# Substitutions at the interface of an Fv designed against a HicA-family toxin

## The starting design

The starting design is an antibody Fv that lies across a helix, a strand and a neighbouring loop of its target, a HicA-family addiction module toxin from the bacterial candidate phyla. All structures and effects on binding described here come from computation, not experiment.

Target: MKPINAEKLIKILRKHGFIVSRQKGSHMIWKNLATNTIVPVPLHGKSKPIPIGTLLAIIKQSKISKEEFKP

Starting design: VH: EVQLLESGGGVVQPGGSLRLSCAASGFTFDEDTMNWVRQAPGRGLEWVSAIGGVTKRSYYADSVKGRFTISRDNSKNTLYLQMNSLRAEDTAVYYCAKGSLLEYGGIYGNTIGYWGQGTLVTVSS VL: DIVMTQSPLSLPVTPGEPASISCRSSQSLQKSGEYERLDWYLQKPGQSPQLLIYLVSKRASGVPDRFSGSGSGTDFTLKISRVEAEDVGVYYCMQLQQYPFTFGQGTRLEIK

The two are predicted to dock like this:
């Protein structure tokens, strides 16, 4: 799994039907309106790579195929 | 700049079918939910349908379920609405509408930020 | 389905005076600390609708600050602090909290 930046992560979430449902501190809480799946996403600089452990947790929570996150 | 251009409107008899198209430009089409919203002559707005970017999960108003099908071709940046079993009450201007206002770090959602000029569908005998 | 009810349906206003439009939902739009997805749109004569306010109170880009939104739960209000001639048209509230999304009936604002 190669690192991706926050901009790419957000685009993938948008493509898969997630919206921002609320803010919790430094996290935006993304929610899929169709499935009610919840994904907390920390705010990052647009071009900064997301730490790999954080990215893997987001992928798991999102229930989006890991293949969608590959470069 | 975001541009949405509807086409395919016209006059059709009750029970007939019609397919609307919306050509999109000025944004990355597959990232956003797309909508159809209609307005009967002299009446208010009615949300008709939406479709997600890559999952293509679709949603419909109760008034059109089973008769209308929303679809998109992301390779052609085109949104469609297939309308079957048309009724007089489906007479309206149909707007193509883009579903998001996004700034990085801002609040992404389903807000309809951009609208086309509309295409008129008239269902009459 | 969530029914959105606007009042008044017709609103004649003297230029320079304030205006207020009410929107009520048949169900609360509040959900566990989540943003309430209530938008306001303006349709000027002969034009497509345009976004004014989203998430109850946030002004869209380019919208003058004389427009403000407020409310929560089932009761929402759009206010115009001083109506200008360019503000004439039909104002719609819309809930985007759950599918199917629904509009209010519209409020026609006119200069008297």
């Amino acid at each position: 799994m190669k690192p991706i930046n926050a901009e790419k992560l957000i685009k993938i979430l948008r493509k898969h039907g997630f919206i921002v449902s609320r803010q919790k501190g430094s996290h935006m809480i993304w929610k899929n309106l169709a499935t009610n799946t919840i994904v907390p996403v920390p705010l990052h600089g647009k071009s900064k790579p997301i730490p790999i452990g954080t990215l893997l947790a987001i992928i798991k929570q999102s229930k989006i195929s890991k293949e969608e996150f590959k470069p | 700049e975001v541009q949405l251009l509807e086409s395919g409107g016209g006059v059709v008899q009750p029970g007939g079918s019609l397919r609307l198209s919306c050509a999109a430009s000025g944004f990355t089409f597959d990232e956003d939910t797309m909508n159809w919203v209609r307005q009967a002559p002299g009446r208010g707005l009615e949300w008709v349908s939406a479709i997600g970017g890559v999952t293509k999960r679709s949603y419909y108003a109760d008034s059109v379920k089973g008769r209308f099908t929303i679809s998109r071709d992301n390779s052609k940046n085109t949104l469609y609405l297939q309308m079957n079993s048309l009724r007089a009450e489906d007479t309206a201007v149909y707007y193509c509408a883009k579903g998001s206002l996004l700034e990085y770090g801002g609040i992404y959602g389903n807000t309809i930020g951009y609208w086309g000029q509309g295409t008129l569908v008239t269902v009459s005998s | 389905d969530i029914v959105m009810t606007q009042s008044p349906l017709s609103l004649p206003v003297t230029p320079g005076e304030p205006a207020s439009i009410s929107c009520r939902s048949s169900q609360s739009l509040q959900k566990s600390g989540e943003y309430e997805r209530l938008d306001w749109y303006l349709q000027k004569p002969g034009q497509s609708p345009q976004l004014l306010i989203y998430l109850v109170s946030k002004r869209a880009s380019g919208v003058p600050d004389r427009f403000s939104g407020s409310g929560s739960g089932t009761d929402f209000t759009l206010k115009i602090s001083r109506v200008e001639a360019e503000d004439v048209g039909v104002y719609y509230c819309m809930q985007l909290q759950q599918y199917p999304f629904t509009f209010g009936q519209g409020t026609r604002l006119e200069i008297k």

Residues are numbered sequentially along each chain. VH Asp30 and Asp32 form salt bridges with Lys15 and Arg14 of the target helix. VH Tyr108 and VL Tyr35 make backbone hydrogen bonds with target strand residues Val20 and Ser21, while VH Arg57 and Tyr59 rest on Ala34 in the target loop. Each step modifies the template, meaning the best design so far, and is compared with it.

## The light-chain loops and nearby VH contacts

Step 1 combines VH R57K with VL E34Y and R37K. VH Arg57 touches target Ala34, VL Glu34 forms a salt bridge with target Lys31, and VL Arg37 contacts target Ile19 and the Val20 backbone. The variant is predicted to bind much more weakly and has no reliable pose. Tyrosine cannot supply the salt bridge and lysine has fewer hydrogen-bond donors than arginine, either of which may matter.

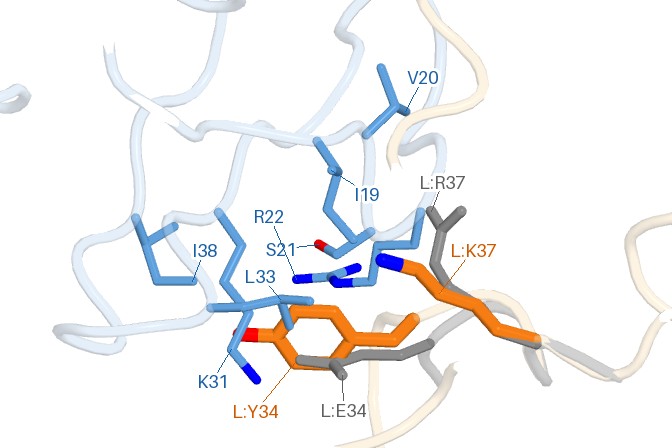
VL E34Y and R37K, overlaid on the template pose near target Ile19, Val20, Ser21 and Lys31, with old side chains gray, new ones orange and target residues blue. These views use one predicted model apiece and draw its polar contacts as dashes; only those that persist from model to model count as bonds in the text.

Step 2 introduces VL G33L, at a glycine that grazes target Arg22, and VL Y99N, at a tyrosine resting on target Leu33. Predicted binding is far weaker, and the Fv cannot be placed with confidence. Leucine may restrict the loop, and asparagine offers little nonpolar surface.

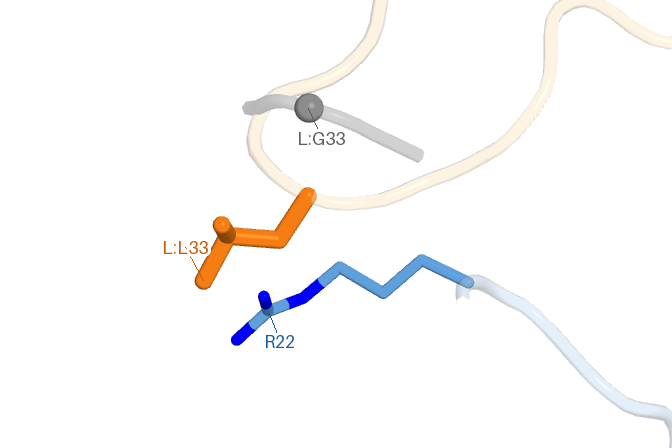
VL G33L, overlaid on the template pose beside target Arg22.

Step 3 makes VH E31D, VH Y104S and VL Y35N. VH Glu31 contacts target Lys11 and Lys15, VH Tyr104 covers target Ala6, Ile10, Gly45 and Lys46, and VL Tyr35 lies along target Val20 to Arg22. The model predicts much weaker binding, with no dependable pose. All three side chains shrink, probably sacrificing packing.

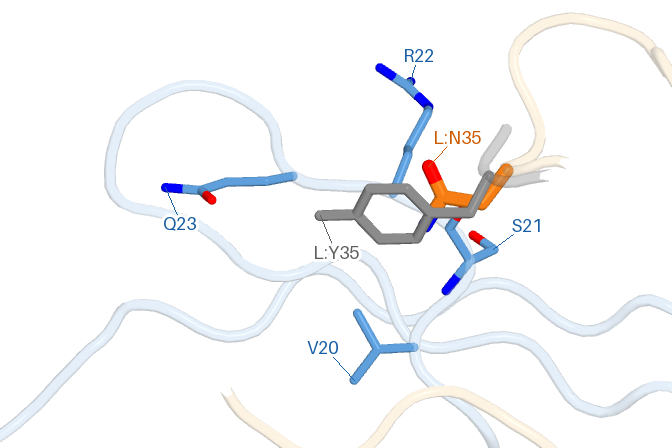
VL Y35N, overlaid on the template pose along target Val20 to Gln23.

Step 4 pairs VH R57Y, at the contact with target Ala34, with VL Y35F, at the contact with target Val20 to Arg22. This design is predicted to bind much more tightly and becomes the template. VH Tyr57 extends to target Thr35, and VL Phe35 retains the tyrosine's contacts. VH Glu31 and Gly53 gain hydrogen bonds to the target helix. A neutral ring may suit this lysine-rich target better than arginine, although neither substitution is tested alone.

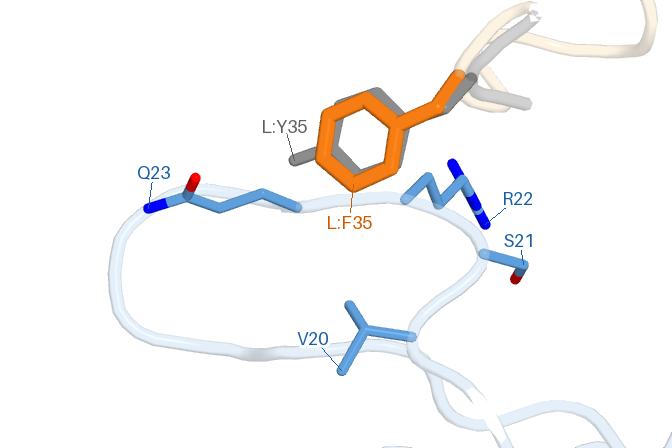
VL Y35F beside target Val20 to Gln23.

## The helix and the adjacent loop

In step 5, VH D32H replaces the salt-bridge partner of target Arg14, and VH Y57F alters the ring on target Ala34 and Thr35. The pair is predicted to bind more weakly. VH Phe57 keeps both contacts, whereas VH His32 makes no consistent contact, so the missing salt bridge is the likelier cause.

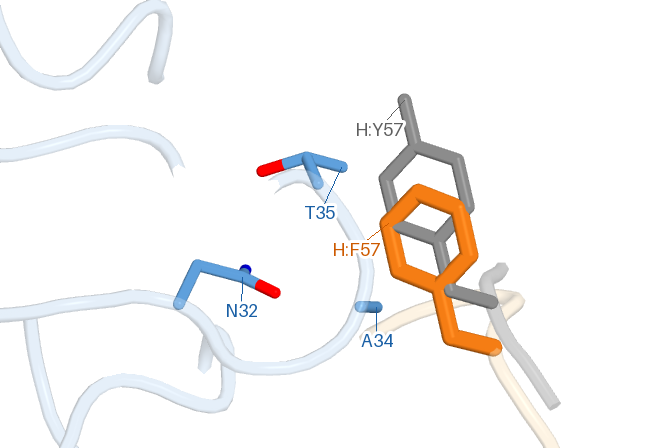
VH Y57F near target Asn32, Ala34 and Thr35.

Step 6 tests VH G53R and Y59L. Gly53 hydrogen-bonds to the backbone of target Lys15, and Tyr59 both contacts target Ala34 and bonds to its backbone. Much weaker binding is predicted. The new side chains touch the same target residues, but both hydrogen bonds disappear, as do the bonds from VH Val54 and Asp30 to target Lys15. A bulky cation beside that lysine plausibly disrupts the close approach.

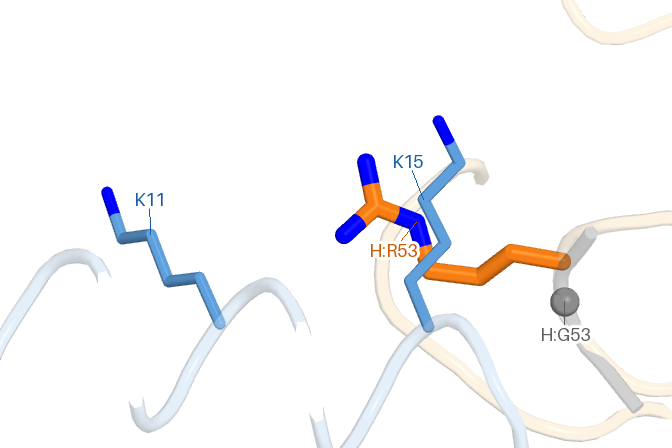
VH G53R near target Lys11 and Lys15.

## CDR-H3 and the target strand

Step 7 combines VH I107L, at a contact with target Val20 and Met28, and VL F35Q, at the ring along target Val20 to Arg22. The variant is expected to bind far more weakly, and its pose is uncertain. Polar glutamine may replace the ring poorly, though the differently branched leucine could contribute.

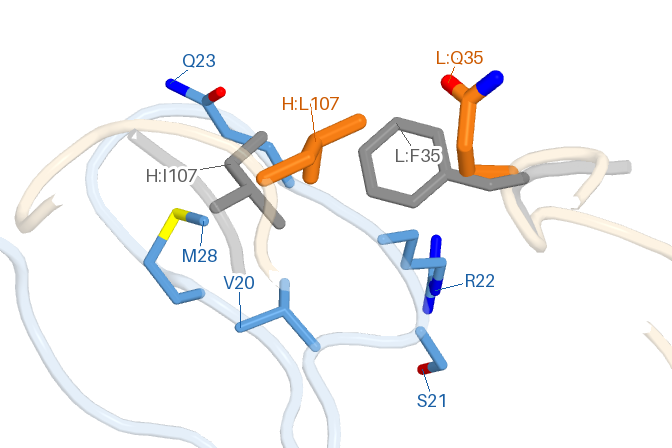
VL F35Q and VH I107L near target Val20 to Gln23 and Met28.

Step 8 makes VH Y108F and N110G. Tyr108 lies against target Ile10, Arg14 and Trp30, hydrogen-bonding to Arg14 and the Val20 backbone, while VH Asn110 rests on target Ile19. Predicted binding becomes much weaker. VH Phe108 has no lasting contact, and VH Gly110 only brushes target Ile19. The missing hydroxyl and the more flexible glycine may both loosen the loop.

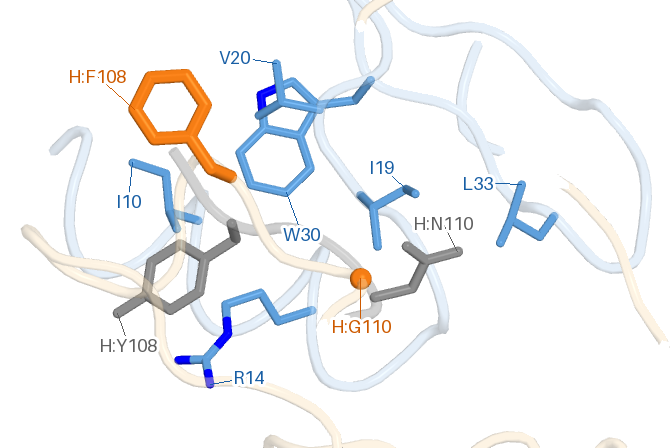
VH Y108F and N110G near target Ile10, Arg14, Ile19, Val20 and Trp30.

Step 9 joins VH Y57F, at target Ala34 and Thr35, with VH Y108R, at target Ile10, Arg14 and Trp30. Together they are predicted to bind much more weakly. VH Phe57 retains only target Ala34, and VH Arg108 scarcely reaches target Val20. Repulsion from target Arg14 is possible, but phenylalanine also loses this site in step 8, suggesting a need for the tyrosine's ring and hydroxyl together.

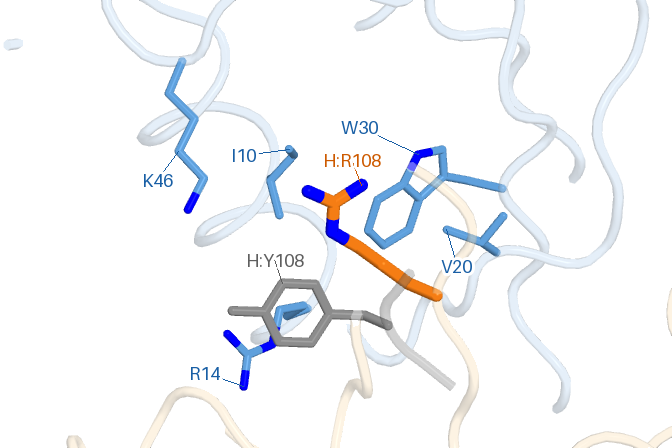
VH Y108R near target Ile10, Arg14, Val20, Trp30 and Lys46.

## CDR-H2 and the third loops of both chains

Step 10 introduces VH V54L and Y59N. Val54 touches target Lys15 and His16 and bonds to the Lys15 backbone, while VH Tyr59 holds target Ala34. The prediction is for far weaker binding. VH Leu54 keeps the packing without the hydrogen bond, VH Asn59 hardly meets target Ala34, and VH Tyr108 loses packing on the helix. Leucine may be too bulky and asparagine too short.

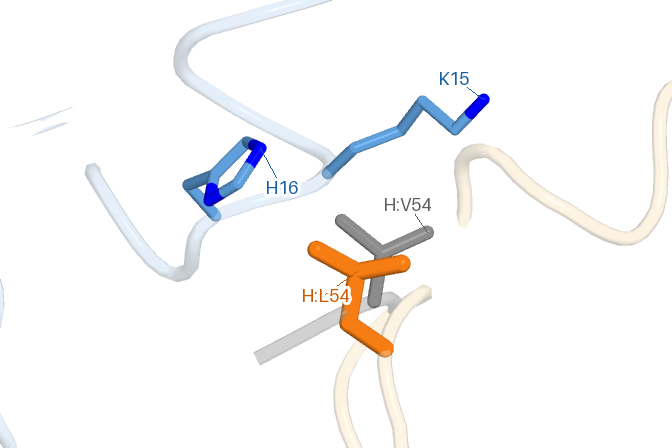
VH V54L beside target Lys15 and His16.

Step 11 pairs VH V54S, at target Lys15 and His16, with VL F101Y, at a ring resting on target Leu33. The result is predicted to bind more tightly, and both substitutions enter the template. VH Ser54 preserves the backbone bond to target Lys15, though packing on target His16 and Leu33 diminishes. VH Leu101 now contacts target Trp30, and the backbones of VH Gly106 and Tyr108 bond to target Gln23. The gain may arise indirectly, through this rearrangement of CDR-H3.

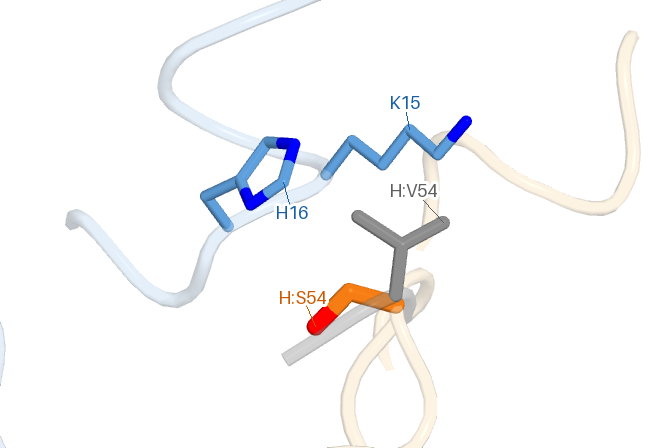
VH V54S beside target Lys15 and His16.

Step 12 makes VH G52S, G99I and N110S. The glycines lightly touch target Lys15 and Arg14, respectively, and VH Asn110 contacts target Ile19 and bonds to the Val20 backbone. Tighter binding is predicted, so all three are carried forward. VH Ser110 keeps both interactions, Ser52 skims target Lys15 to Gly17, and Ile99 has no persistent target contact. VH Tyr57 gains target Asn32 and VH Tyr108 bonds to target Lys46, while VH Asp30 loses its salt bridge. Replacing glycines may stiffen the loops, but the direct contacts do not explain the improvement.

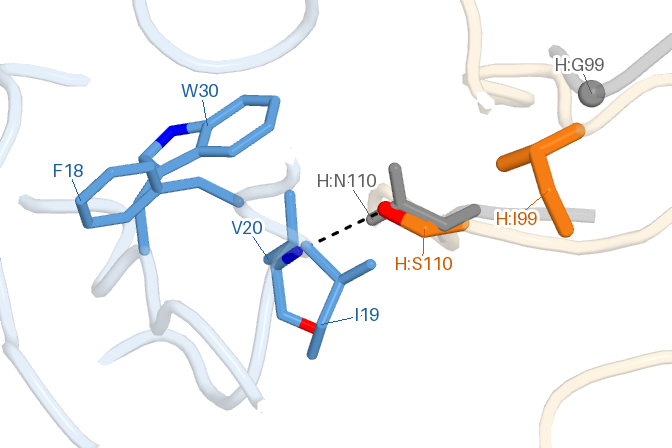
VH N110S and G99I near target Phe18, Ile19, Val20 and Trp30.

## The strand edge and flanking VH positions

Step 13 combines VH S52Y, VH I107Y and VL F35T. VH Ser52 skims target Lys15 to Gly17, VH Ile107 grazes target Gln23, and VL Phe35 spans target Val20 to Gln23. This variant is predicted to bind more weakly. VH Tyr52 adds packing and hydrogen bonds around target Asn32 and Ala34, but VH Tyr57 loses target His16 and Asn32, and VH Tyr107 stays peripheral. VL Thr35 keeps only its backbone bond, and the lost strand packing may outweigh the gains.

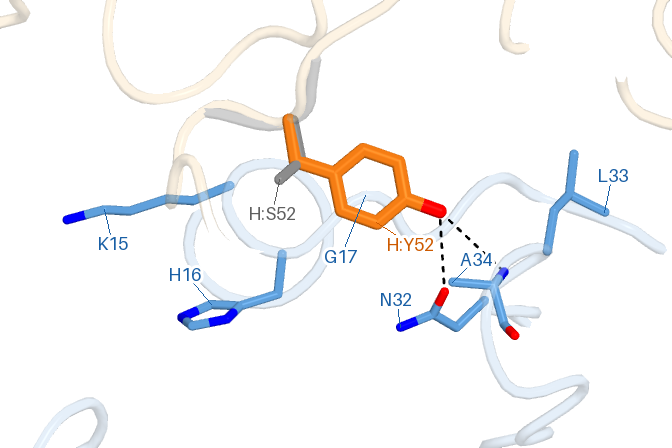
VH S52Y near target Lys15 to Gly17 and Asn32 to Ala34.

Step 14 changes the same positions, with the same template contacts, through VH S52V, VH I107T and VL F35L. Predicted binding is essentially unchanged, and the template is retained. VH Val52 rests on target Gly17, and VH Thr107 remains marginal. VL Leu35 keeps the backbone bond and covers target Val20 to Arg22, suggesting that a sizeable nonpolar group can stand in for the ring.

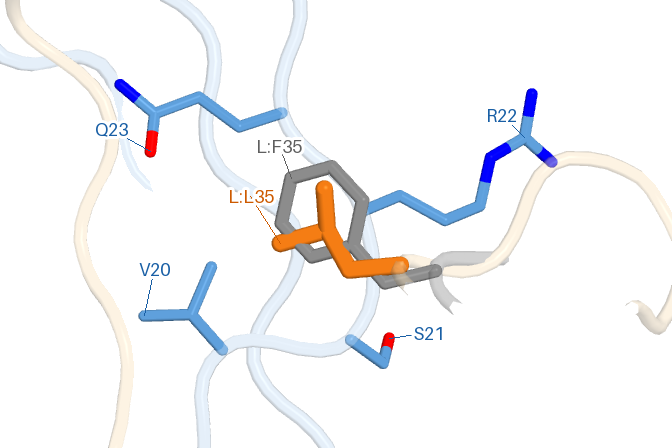
VL F35L beside target Val20 to Gln23.

Step 15 makes VH S110I, at the contact with target Ile19 and the Val20 backbone, and VL F35Y, along target Val20 to Gln23. The design is expected to bind more weakly. VH Ile110 still touches target Ile19 but loses the hydrogen bond, and VL Tyr35 covers only target Ser21 and Arg22. Either loss could be responsible.

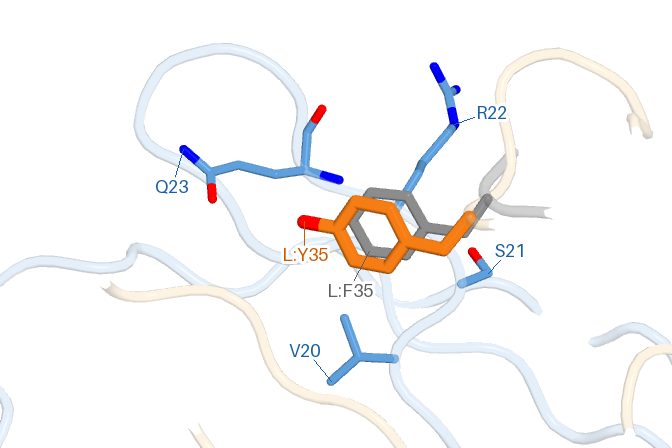
VL F35Y beside target Val20 to Gln23.

## The resulting complex

The best design is that of step 12, carrying VH G52S, V54S, R57Y, G99I and N110S with VL Y35F and F101Y. It has a confidently modelled interface and is predicted to bind much more tightly than the starting Fv.

Final design: VH: EVQLLESGGGVVQPGGSLRLSCAASGFTFDEDTMNWVRQAPGRGLEWVSAISGSTKYSYYADSVKGRFTISRDNSKNTLYLQMNSLRAEDTAVYYCAKISLLEYGGIYGSTIGYWGQGTLVTVSS VL: DIVMTQSPLSLPVTPGEPASISCRSSQSLQKSGEFERLDWYLQKPGQSPQLLIYLVSKRASGVPDRFSGSGSGTDFTLKISRVEAEDVGVYYCMQLQQYPYTFGQGTRLEIK

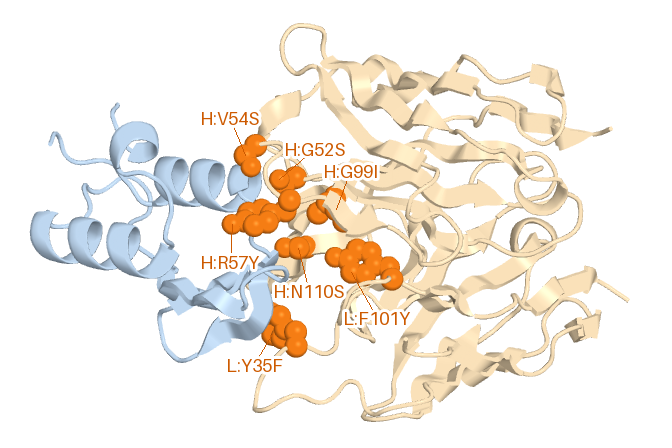
The final complex, with the target pale blue, the Fv pale orange and side chains that differ from the start as orange spheres.

## What the target asks of a binder

Because substitutions are made in groups, each preference is an inference. At the target helix, the predictions favor an acidic VH Asp32 opposite Arg14, and small VH Gly53 and Ser54 whose backbones can approach Lys15. At the target loop, they favor tyrosines at VH 57 and 59 over Ala34, and probably VL Tyr99 over Leu33.

Along the target strand, they favor a large nonpolar residue at VL 35, phenylalanine or possibly leucine, and a small polar residue at VH 110 that can bond to the Val20 backbone. VH Tyr108, which ends up beside target Met28, Leu43 and Lys46, appears worth keeping, as does VL Glu34 opposite target Lys31.

The predictions argue against adding positive charge near target Arg14 and Lys15, enlarging VH 53 or 54, and trading interface rings for small polar side chains.